Shaping a helical minibinder against a bacterial SRPBCC family protein

This site asks a binder to handle grease and charge side by side. Its helices and loops present tryptophans, leucines and valines among several arginines and a few acidic residues, and covering a nonpolar patch can mean taking water away from a charged neighbor. The target is a bacterial SRPBCC family protein, and the binder is an 82-residue miniprotein that meets it with two helices.

Target sequence: MAKNVRILHCRPEDVFDVLADGWLYTTWVVGASRLRAQDAGWPAVGNRLHHSFGSWPLVINDVTTSLAWDPPRRMVIQPKGWPIGEARVELTVADHPHGCKVTIVENPVAGPGSWVPGFLLQPVLWVRNRETLRRLGWVAVGRAVTR

Starting binder: SAKERLFRELDRLMFVHNQFFAVMASIALPPAFIKDGNPGLSGRGRRLLDRLMAFLDAIHDRVARPVYAYVNRRLRELDESQ

All structures and effects on binding here are model predictions, untested by experiment. Each round alters the template, meaning the best design so far, and is compared with it.

The first round combines D36A in helix 1 with A64S in helix 2, and the pair is expected to help. Binder D36 rests against target P123, whereas alanine only grazes P123 and Q122. Position 64 lies against target W138 as either alanine or serine. Removing a carboxylate from beside a proline may lower the cost of shedding water, but neither substitution is tested alone. Both enter the template.

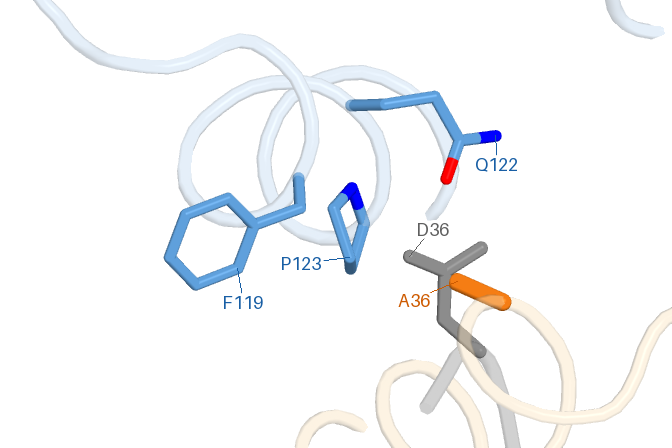
D36A near target F119, Q122 and P123, with the old side chain in gray, the new one in orange and target residues in blue. In every panel, a dashed line is a polar contact in that particular model; the text goes by what most predictions agree on, which may be fewer bonds.

A36D together with M53I is expected to hurt. The aspartate returns to target P123, while helix 2 trades a methionine lying against target W126 for an isoleucine that just brushes R130. This fits a cost for charge at 36, though the lost tryptophan contact could equally be responsible. The template stands.

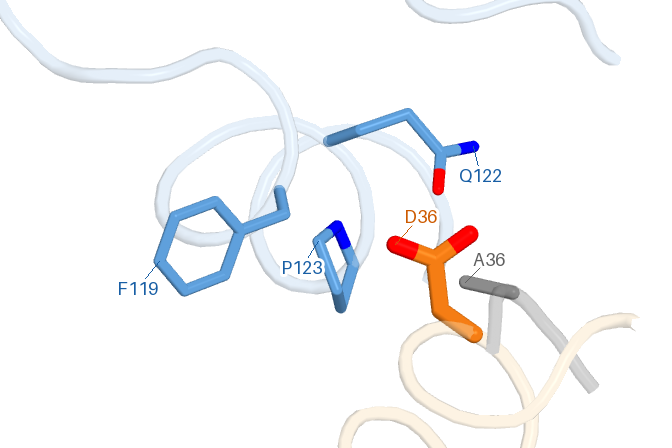
A36D with target F119, Q122 and P123.

Y68F, in helix 2, is expected to make little difference. The tyrosine hydrogen-bonds to the backbone of target T27 and nestles against R135, W138 and V139. Phenylalanine gives up the bond but keeps those three contacts, suggesting that the hydroxyl is dispensable. Y68 stays.

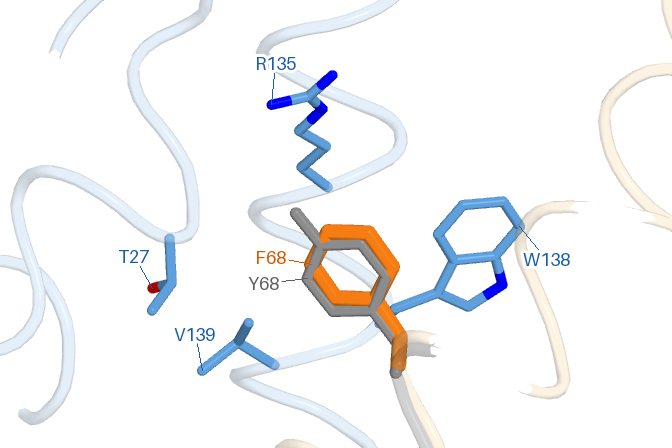
Y68F among target T27, R135, W138 and V139.

For F15L in helix 1, the prediction is about even. Phenylalanine covers target S55, W56 and V59, while the smaller leucine only skims S33 and G54. Binder K3 also gains a salt bridge to target D21, but the contacts do not clearly explain why losing the ring costs so little. The template keeps F15.

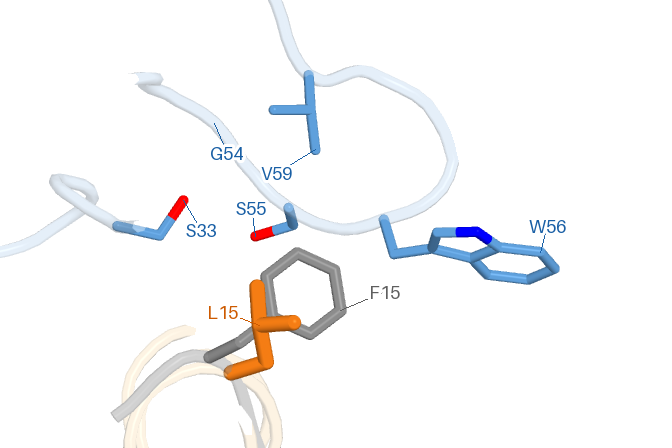
F15L beside target S33, G54, S55, W56 and V59.

Y68E is expected to hurt. Of the tyrosine's partners on the target, glutamate keeps only W138, losing T27, R135 and V139, and it forms no salt bridge with the arginine. Since phenylalanine is tolerated here, the position appears to need a broad nonpolar surface. The substitution is dropped.

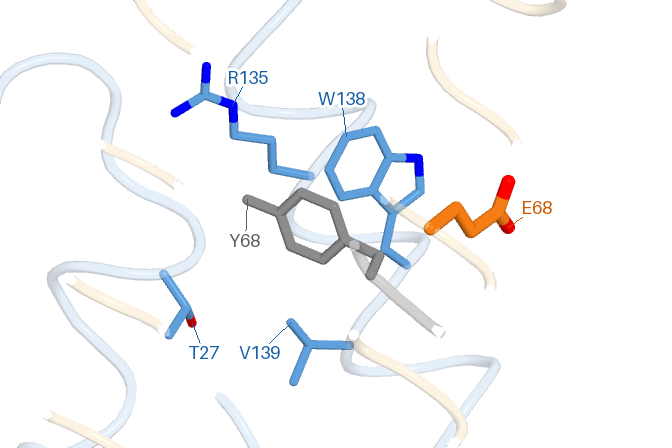
Y68E with target T27, R135, W138 and V139.

With L29S in helix 1, the change is expected to hurt binding. Leucine sits against target V124 and V127, and serine scarcely reaches V127. A short polar side chain probably leaves this pair of valines poorly covered, so L29 remains.

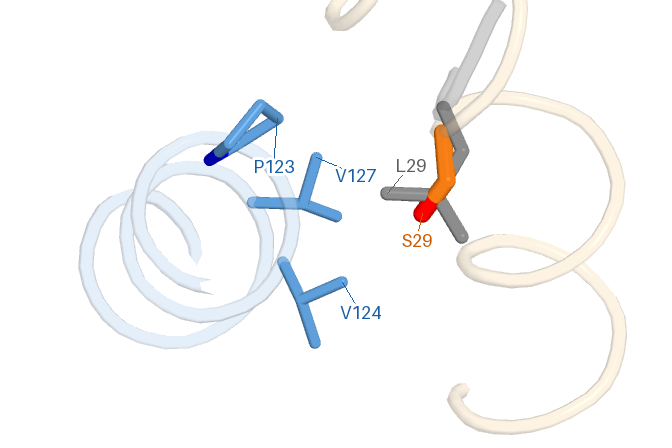
L29S next to target P123, V124 and V127.

D11E, also in helix 1, is expected to help. Aspartate touches target T26 and R34 and hydrogen-bonds to T26 and to the backbone of R34 and L35. Glutamate surrenders those bonds but stays against R34 and forms a salt bridge with it. The extra methylene plausibly brings the carboxylate within reach of the arginine's charge. Contacts gained elsewhere, including binder K3 with target D21 and binder M14 with target S33, may contribute. E11 joins the template.

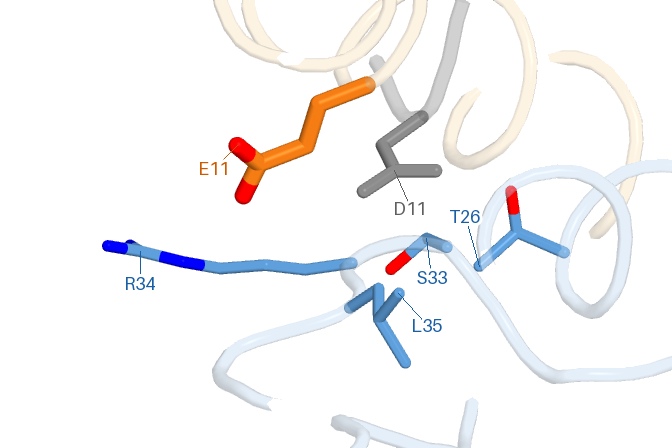
D11E with target T26, S33, R34 and L35.

N18D in helix 1 is expected to leave binding much as it is. Asparagine hydrogen-bonds to target R135 and the backbone of G31 and A32. Aspartate keeps the G31 bond and makes a salt bridge with R135, but the A32 bond disappears, as does the bridge from binder E11 to target R34. Gains and losses may cancel, and N18 is retained.

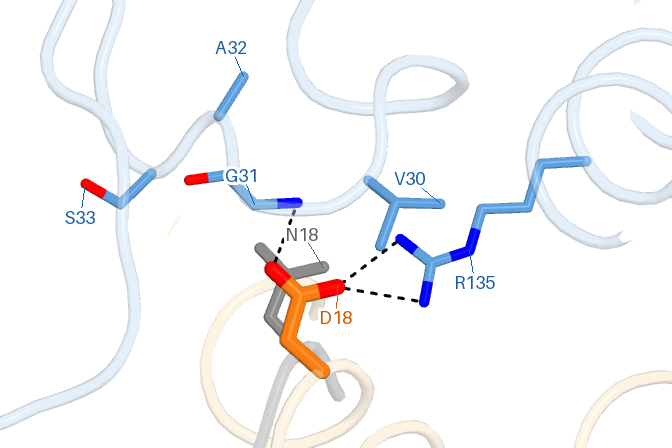
N18D among target V30, G31, A32, S33 and R135.

Together, the helix 1 substitutions F7Y and E11R are expected to hurt. Phenylalanine contacts target W23 and L24, but tyrosine holds only W23. Arginine at 11 still lies against target R34, now placing like charges together where there was a salt bridge. Repulsion is a likely cause, although the ring change cannot be separated from it. Neither is kept.

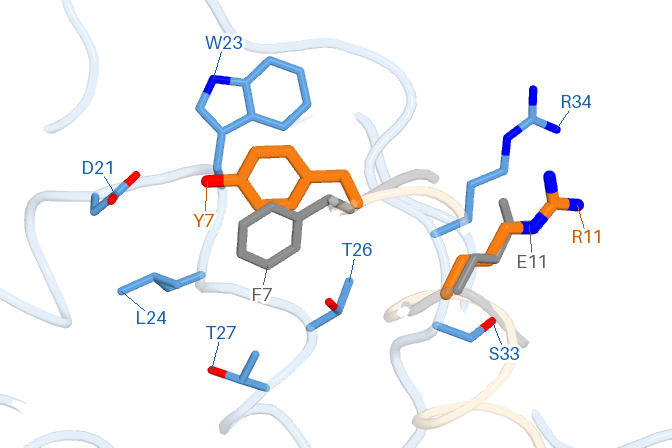
F7Y and E11R with target D21, W23, L24, T26, T27, S33 and R34.

Little change is predicted for K3T, near the start of helix 1. Threonine preserves the lysine's contact with target W23 but cannot form its salt bridge to D21. That ion pair comes and goes between models and seems to add little. The template is unchanged.

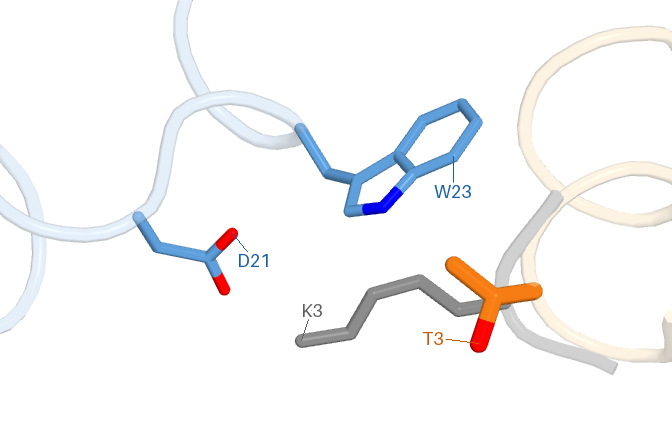
K3T beside target D21 and W23.

E11K paired with D79T is expected to hurt. Lysine touches target S33 and R34, replacing the salt bridge with neighboring positive charges. In helix 2, threonine loses the aspartate's bridge to target R143 and finds no lasting partner. Either loss could matter, though the result agrees with a preference for acid at 11. Both are discarded.

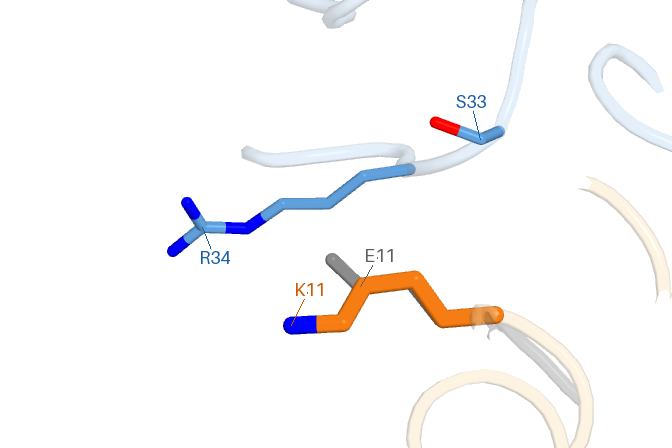
E11K facing target S33 and R34.

Replacing a ring in helix 1 through F21K is expected to hurt. Phenylalanine fits among target V30, V127, R128 and E131, whereas lysine keeps only V30 and E131 and makes no salt bridge to the glutamate. A flexible charged chain probably fills this space less well than a flat nonpolar ring. F21 stays.

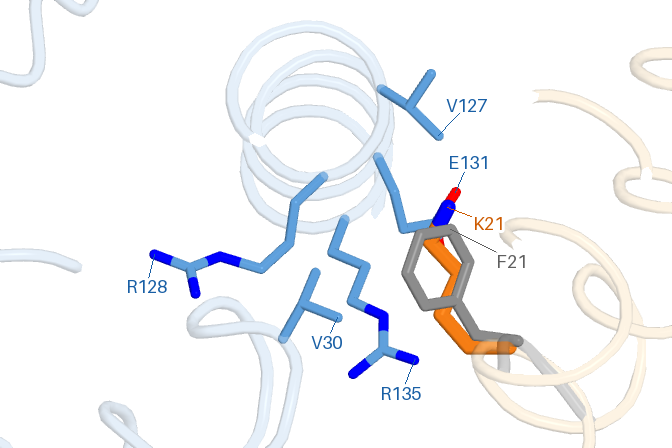
F21K among target V30, V127, R128, E131 and R135.

D61L in helix 2 is expected to help. The aspartate forms a salt bridge with target R134, while leucine lies against both R134 and W138. An arginine offers a hydrocarbon stem as well as a charge, and covering it along with the tryptophan appears to be worth more than the ion pair, especially as binder D57 still pairs with R134. The template takes L61.

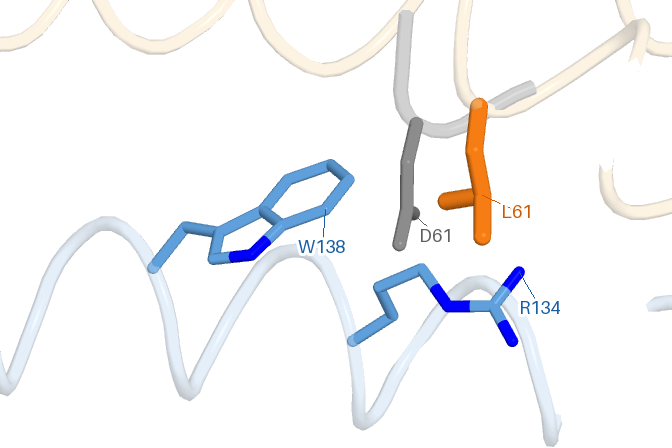
D61L against target R134 and W138.

Q19E in helix 1 is expected to be roughly neutral. Both side chains hydrogen-bond to the backbone of target W56, and the close contact shifts from W56 to S55. The added charge has no evident partner, which may be why nothing is gained. Q19 remains.

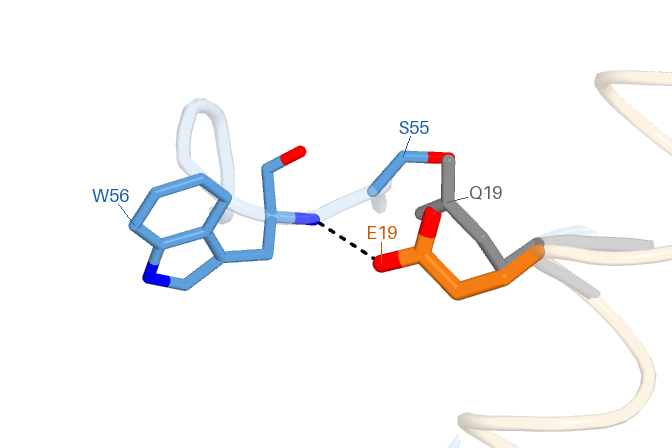
Q19E near target S55 and W56.

Combining A25M in helix 1 with D57E in helix 2 yields no clear predicted change. Methionine reaches target V127 and R128, where alanine hardly meets V127. Glutamate preserves the aspartate's salt bridges to target R130 and R134 and presses closer to R134. The extra contact brings no evident benefit, and neither is adopted.

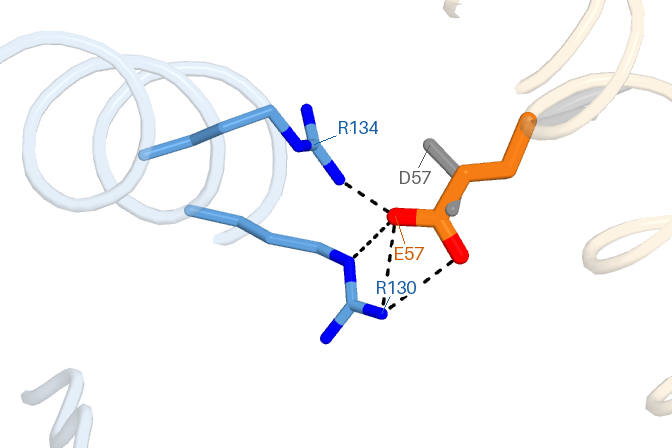
D57E with target R130 and R134.

The helix 1 pair F15W and L29K is expected to hurt. Tryptophan keeps the phenylalanine's contacts with target S33 and W56 but loses V59. Lysine keeps the leucine's contact with target V124 but loses V127. The serine result makes position 29 a reasonable suspect, although the larger ring may also fit badly. The template stands.

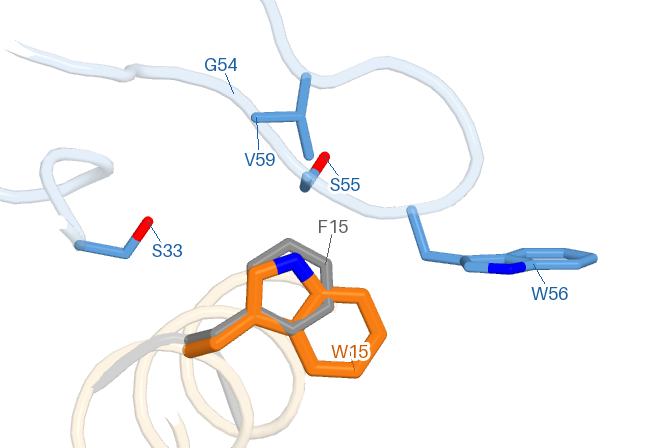
F15W beside target S33, G54, S55, W56 and V59.

L61I is expected to perform about as well as the template. Isoleucine covers target R134 and W138 just as leucine does, suggesting that nonpolar bulk matters more here than the place where the chain branches. L61 is kept.

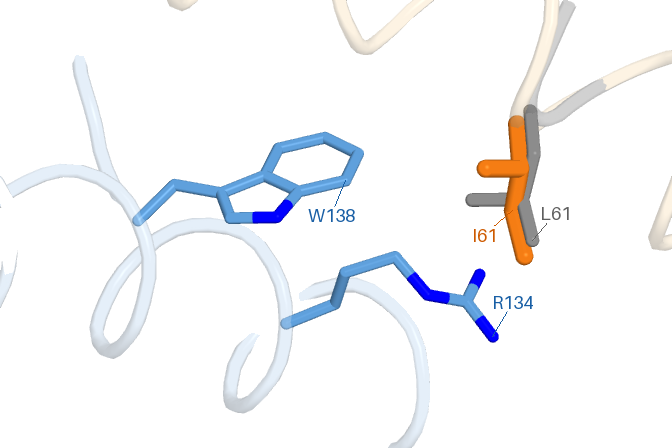
L61I against target R134 and W138.

The best design overall carries D11E, D36A, D61L and A64S. It is predicted to be far better than the starting binder, and its interface is modelled with confidence.

Final binder: SAKERLFRELERLMFVHNQFFAVMASIALPPAFIKAGNPGLSGRGRRLLDRLMAFLDAIHLRVSRPVYAYVNRRLRELDESQ

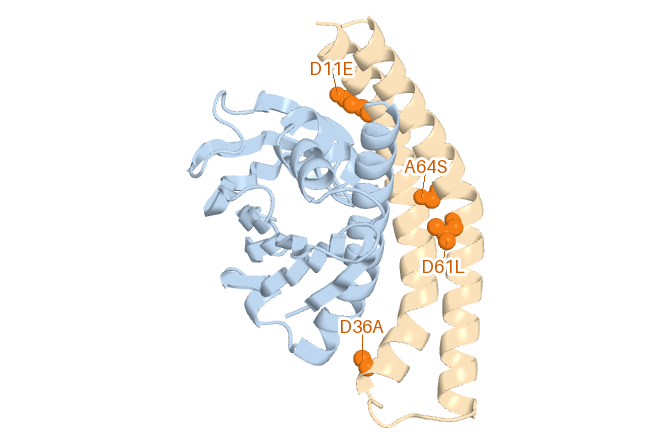
The final complex, with the target in pale blue, the binder in pale orange and side chains that differ from the start as orange spheres.

The predictions favor nonpolar side chains at four binder positions: phenylalanine at 21 against target V30 and V127, leucine at 29 against V124 and V127, leucine or isoleucine at 61 against R134 and W138, and an aromatic ring at 68 against R135, W138 and V139. Binder F7 on target W23 and L24, and binder F33 on target L120, P123 and V124, extend this surface, though neither is tested alone.

Among the polar positions, the predictions favor glutamate at 11, facing target R34. Acids at 57 and 79 pair with target R130, R134 and R143, but their individual worth is unsettled. Alanine at 36 and serine at 64 are supported only as a pair, while positions 3, 15, 18 and 19 each tolerate an alternative.

The changes to avoid, by these predictions, are lysine at 21, serine at 29, glutamate at 68 and probably any positive charge at 11. A nearby target arginine is not reason enough to choose an acid, since at 61 and 68, where W138 lies alongside, the models prefer a hydrophobic side chain.